# Mutating a minibinder against a Spirochaetales nitroreductase family protein

An arginine in a loop near the target's N-terminus is the landmark of this site, with both a helix and a loop of the starting binder gathered around it. The target is a nitroreductase family protein from Spirochaetales, and the minibinder has 63 residues, with two helices joined by a long loop.

Target: MNSFIQLILNRRTCRAFSEKDVCESDVKQILDCALSSPSGMNLQTWSFIAIMNREKIQQLAQAVKKALNRDENYNMYNPSVLILTTNDKESRFREVDNACAMENIYLSCEALGLGCVWINQLKDCYDVPEVRKILTELGVPENHGVYGSAAIGYKLQESSPKQIKATYKIVK

Starting binder: GFPEPTPKDIQTLQKQRELYRRRVAAKAAGLPPPEFPDPEGDPDEDAAELARYTATVAKALGR

All structures here were computed, and every effect on binding is a model's judgment of a predicted interface rather than a measurement. Each variant carried two binder mutations and was compared with the parent, the best design up to that point.

## The helices and the acidic loop

With Lys8 to Arg and Tyr53 to Val, predicted affinity went down. Arg8 added a salt bridge to the target's Glu19, but Val53 touched only Gln157, whereas the tyrosine had also reached the target's Ala16. The new charge pair apparently could not make up for the shorter side chain, and the starting design remained the parent.

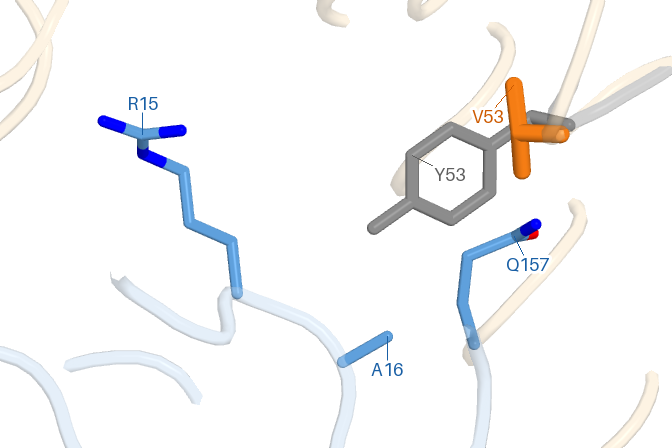
Tyr53 to Val near the target's Arg15, Ala16 and Gln157, with the old side chain gray, the new one orange and target residues blue. The close-ups each come from a single predicted structure, whose polar contacts are dashed; the discussion ignores those that don't recur across predictions.

Per the model, Asp38 to Gln with Glu40 to Met probably impaired recognition. Asp38 had formed a salt bridge with the landmark arginine, Arg15, and a hydrogen bond with the target's Tyr77. Glu40 had paired with the target's Arg11, Arg12 and Lys162 and hydrogen-bonded to Thr13. Both replacements lay against the target's Trp118 and Asn120 instead, suggesting that neutral side chains were poorly held by this basic patch.

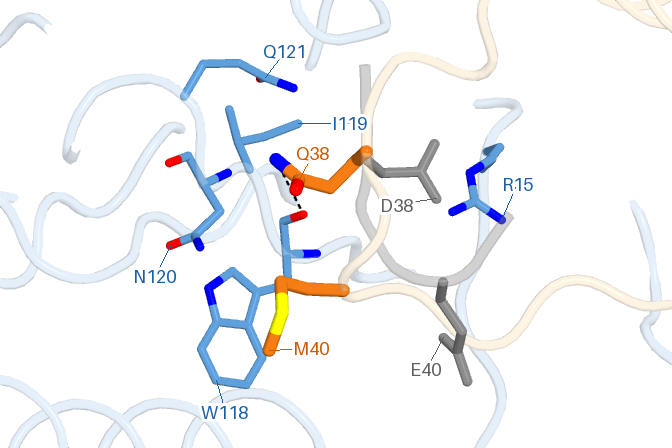
Asp38 to Gln and Glu40 to Met by the target's Arg15 and Trp118 to Gln121, with the old binder laid onto the new pose.

The Leu13 to Glu and Glu45 to Asn substitutions sharply reduced predicted affinity. Leu13 had rested on the target's Leu156, and Glu45 had bound Arg12 and the backbone of Gln163. The model could not place this variant reliably, so either the charge beside a leucine or the missing acid could have been responsible.

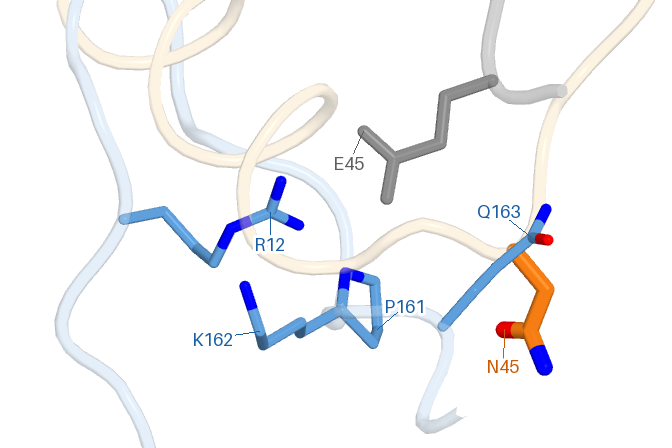
Glu45 to Asn laid onto the parent's pose, near the target's Arg12, Pro161, Lys162 and Gln163.

For Glu35 to Lys with Glu40 to Leu, the computed verdict was detrimental. Lys35 gave up a salt bridge and only grazed the target's Arg70, a like charge. Leu40, as methionine had, left the basic cluster for the target's Trp118 and Asn120.

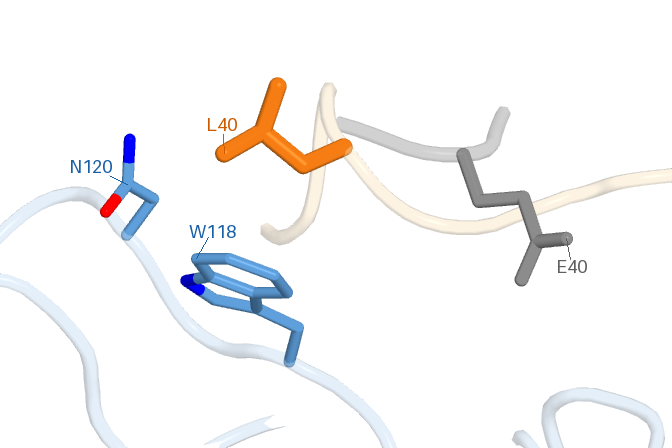
Glu40 to Leu by the target's Trp118 and Asn120, with the old binder laid onto the new pose.

Following Asp38 to Leu and Thr56 to Gln, modelled affinity fell steeply. Leu38 found no lasting partner, and neighbouring Pro37 lost its backbone hydrogen bonds to the target's Asn120 and Gln121. Gln56 still touched the target's Gln157 but moved its hydrogen bond to the Leu156 backbone. The aspartate may have been holding the surrounding loop in place.

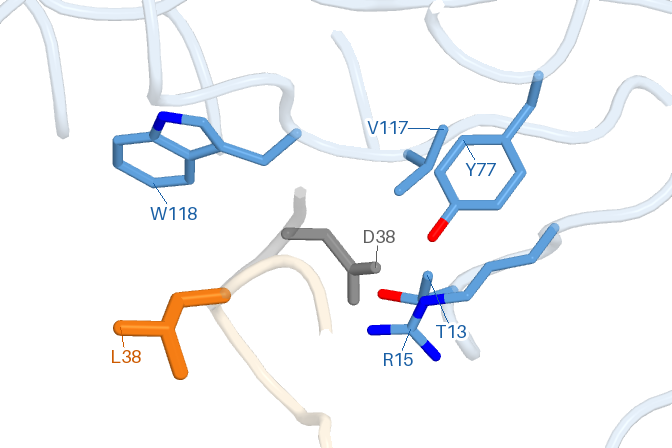
Asp38 to Leu among the target's Thr13, Arg15, Tyr77, Val117 and Trp118.

The model suggested that Asp9 to Glu with Glu45 to Trp left affinity far lower. Asp9 had hydrogen-bonded to the target's Ser18 and the Glu19 backbone, a snug arrangement that a longer acid might not fit, while tryptophan could not replace Glu45's salt bridge. With no dependable pose for the variant, both explanations stayed tentative.

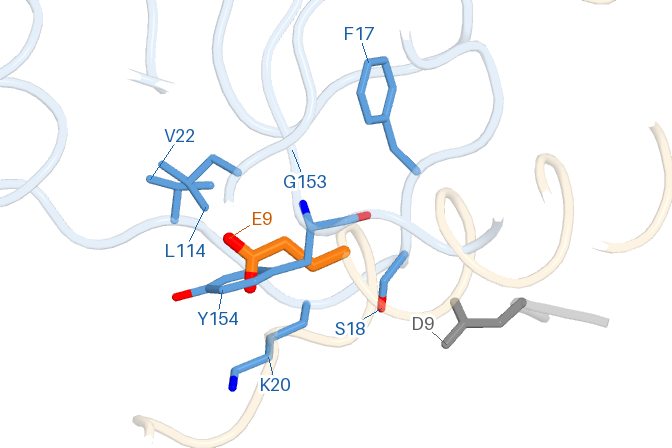
Asp9 to Glu laid onto the parent's pose, near target residues including Phe17, Ser18 and Tyr154.

Under Glu40 to Asp and Arg52 to Leu, predicted affinity held steady, and the parent was kept. Asp40 lost the salt bridges but still hydrogen-bonded to the target's Thr13, so a polar, negative group in this spot may have mattered more than particular ion pairs. Leu52 stayed against the target's Ser160 without the arginine's hydrogen bond to the Glu158 backbone.

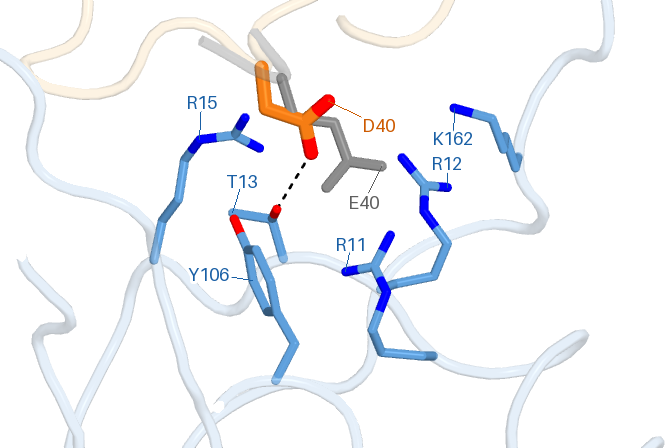
Glu40 to Asp among the target's Arg11, Arg12, Thr13, Arg15, Tyr106 and Lys162.

## Around the target's Arg15 and Trp118

Phe36 to Met with Asp38 to Trp probably weakened recognition, according to the model. Both original residues had contacted the target's Arg15. Met36 made no consistent contact, and Trp38 lay on the target's Trp118 and Asn120. The binder's Gln16 and Tyr20 also lost contacts with Arg15, so the new packing seemed a poor trade.

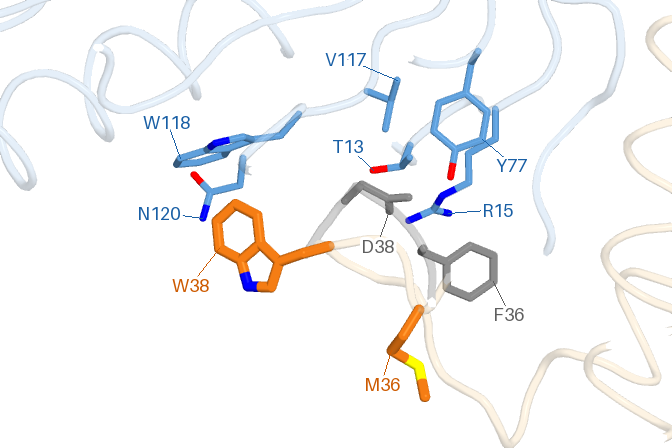
Phe36 to Met and Asp38 to Trp near target residues including Arg15, Tyr77, Trp118 and Asn120.

The Tyr20 to Phe and Pro39 to Met substitutions enhanced predicted affinity, and this variant became the parent. Phe20 lacked the hydroxyl that had bonded to the target's Arg15. Met39 kept proline's contact with the target's Trp118, reached Asn120, and formed a backbone-to-backbone hydrogen bond with Trp118. Unlike proline, methionine has a backbone NH to donate, which makes it the likelier source of the gain, though it was not tested alone.

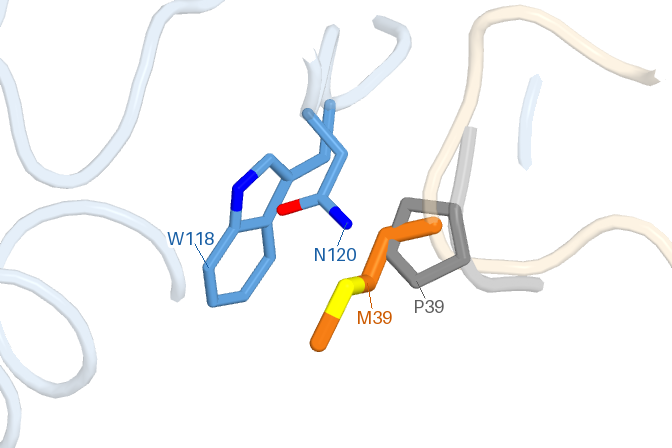
Pro39 to Met beside the target's Trp118 and Asn120.

Pro37 to Tyr with Tyr53 to Gln was computed to be strongly detrimental. Tyr37 added contact with the target's Met76 to the existing packing on Tyr74 and Tyr77, but lost the backbone bond to Asn120. Gln53 left the target's Ala16 and scarcely reached Gln157. Given the earlier valine result, losing the ring at 53 was a plausible cause.

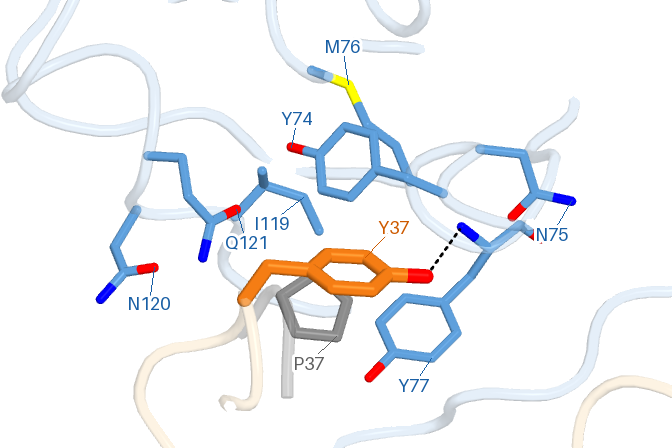
Pro37 to Tyr among target residues including Tyr74, Met76, Tyr77 and Gln121.

Expected affinity decreased greatly after Leu13 to Phe and Glu40 to Ile. Phe13 extended from the target's Leu156 to Gln157, while the binder's nearby Thr6 and Asp9 lost hydrogen bonds to Glu19 and Ser18. Ile40 touched only the target's Trp118. The larger ring may have nudged the first helix, compounding the loss of the acid.

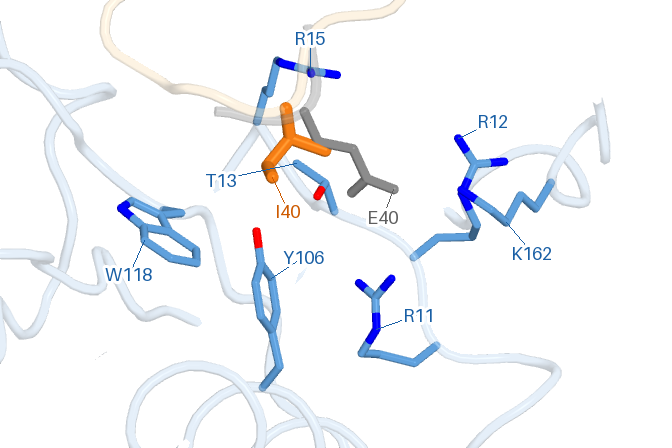
Glu40 to Ile near target residues including Arg11, Arg12, Thr13, Trp118 and Lys162.

The model suggested that Leu13 to Ile with Pro37 to Leu left affinity about where it was, so neither was kept. Ile13 preserved the contact with the target's Leu156. Leu37 still lay against the target's Tyr74 and Tyr77, exchanging the backbone bond to Asn120 for one to Tyr77. Proline itself was apparently dispensable here.

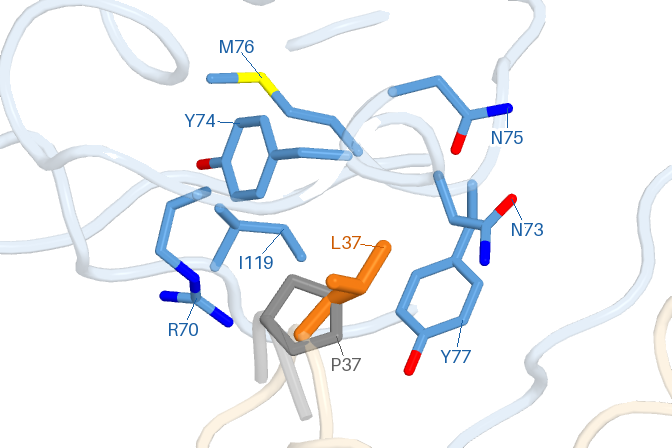
Pro37 to Leu near target residues including Tyr74, Met76, Tyr77 and Ile119.

## The target's Glu19 and Gln157 region

Under Thr6 to Asn and Thr56 to Ser, predicted affinity dropped a long way. Both kept their hydrogen bonds, to the target's Glu19 and Gln157 respectively, but stopped packing against those residues. Threonine's methyl group may have helped, although such small contact changes did not really explain so large a loss.

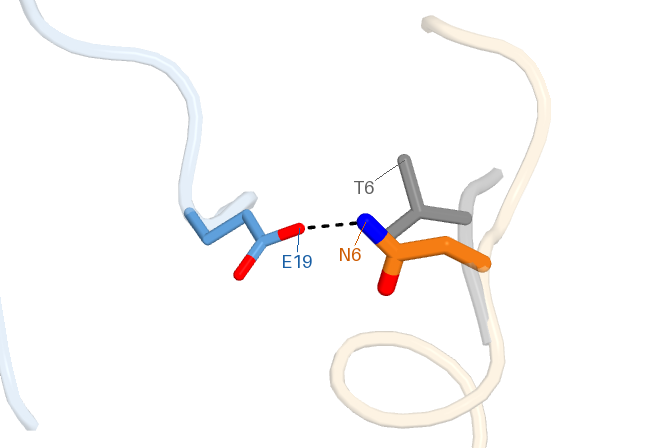
Thr6 to Asn beside the target's Glu19.

Per the model, Asp9 to Ile with Thr56 to His probably impaired recognition severely, and no trustworthy pose emerged. Isoleucine could not reproduce Asp9's side-chain hydrogen bonding at the target's Ser18, and histidine was bulkier than the threonine against Gln157. Their effects could not be separated.

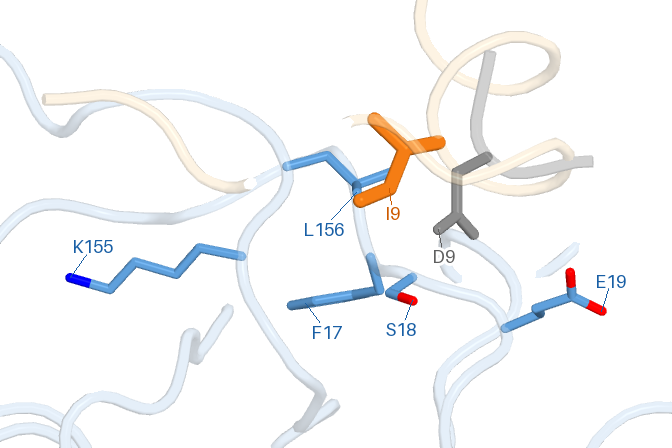
Asp9 to Ile laid onto the parent's pose, near the target's Phe17, Ser18, Glu19, Lys155 and Leu156.

The Arg22 to Tyr and Tyr53 to Lys substitutions greatly reduced modelled affinity. Arg22 had only brushed the target's Asp71 and Asn73, and Tyr22 made no stable contact. Lys53 hydrogen-bonded to the target's Gln157 but lost the packing there and on Ala16, which the binder's Thr12 also left. This again pointed toward the ring at 53.

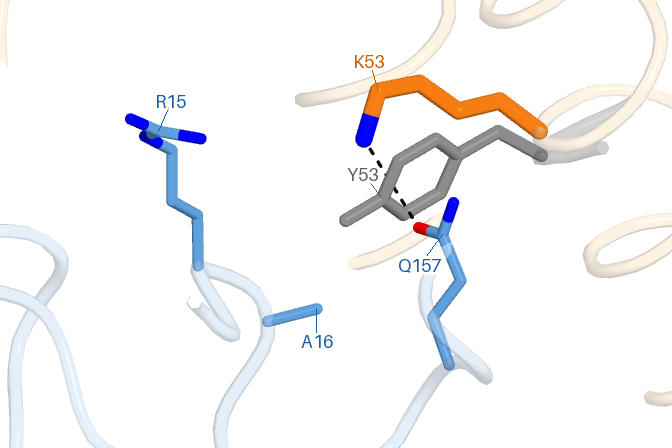
Tyr53 to Lys near the target's Arg15, Ala16 and Gln157.

For Glu35 to Asp with Arg52 to Met, the computed verdict was inconsequential, and the parent stood. Asp35 fell short of a salt bridge with the target's Arg70. Met52 lay along the target's Glu158, Ser159 and Ser160 without the arginine's hydrogen bonds to their backbone. Neither polar interaction looked essential.

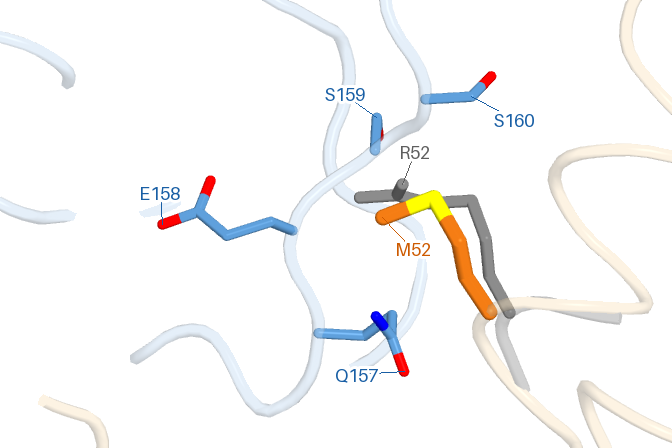
Arg52 to Met alongside the target's Gln157, Glu158, Ser159 and Ser160.

## The loop against the target's Tyr74 and Tyr77

Following Pro37 to Leu and Glu40 to Ile, predicted affinity decreased sharply. Leu37 now touched only the target's Tyr77, Ile40 made just a backbone hydrogen bond to Arg15, and the binder's Met39 lost its backbone bond to Trp118. Since Leu37 had been tolerated earlier, Ile40 was the likelier cause.

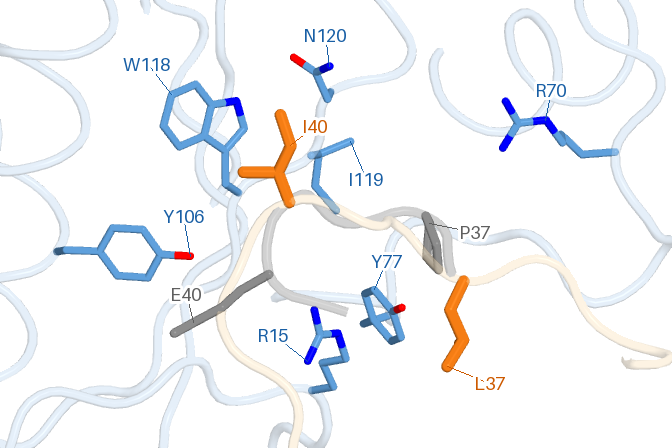
Pro37 to Leu and Glu40 to Ile near target residues including Arg15, Tyr77, Trp118 and Asn120.

The model suggested that Pro37 to Trp with Arg52 to Leu left affinity higher than before, and both were kept. Trp37 spread across the target's loop from Asn73 to Tyr77, with backbone hydrogen bonds to Tyr77 and Gln121. Leu52 rested on the target's Ser159 and Ser160. Leu52 had already appeared in a neutral variant, so the broad indole probably supplied the gain. Tyrosine at 37 had covered less of this loop and had come with the loss of Tyr53.

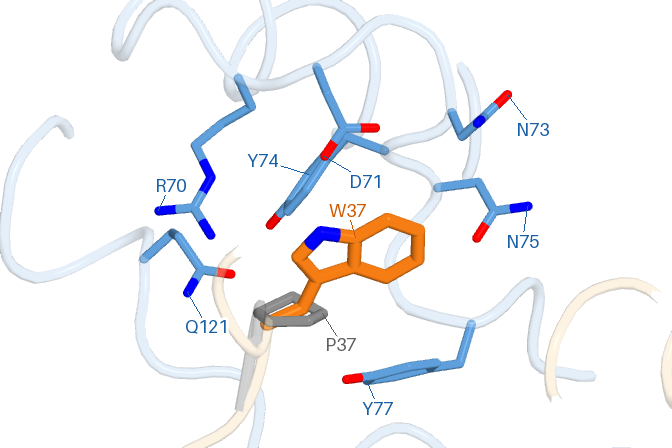
Pro37 to Trp among target residues including Asn73, Tyr74, Asn75, Tyr77 and Gln121.

## What this target wants from a binder

That last variant was the best overall and was predicted to bind far better than the starting design, with a confidently modelled interface. It carried Tyr20 to Phe, Pro37 to Trp, Pro39 to Met and Arg52 to Leu.

Final binder: GFPEPTPKDIQTLQKQRELFRRRVAAKAAGLPPPEFWDMEGDPDEDAAELALYTATVAKALGR

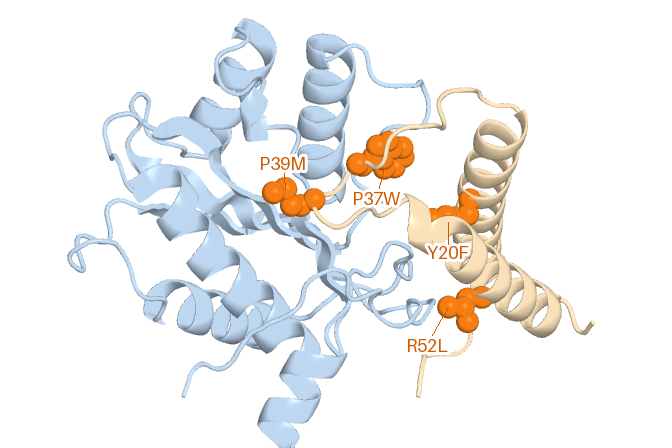
The final complex, with the target pale blue, the binder pale orange and side chains that differ from the start as orange spheres.

Because mutations came in pairs, preferences at single positions remain inferences. The predictions favored a binder loop that alternates packing and charge: Trp37 over the target's Asn73 to Tyr77, Asp38 at Arg15, Met39 with its backbone paired to Trp118, and Glu or Asp at 40 beside Thr13 and the basic cluster. Every variant that removed the acid at 38 or 40 fared worse.

Outside the loop, they favored Leu or Ile at binder position 13 against the target's Leu156, the Tyr53 ring across Ala16 and Gln157, and keeping Thr6 and Thr56. Asp9 and Glu45 also seemed best retained, though variants there gave no reliable structures. Position 52 accepted Leu or Met, and position 35 accepted a shorter acid. The main thing the predictions argued against was trading the loop's acids or Tyr53 for a new contact elsewhere.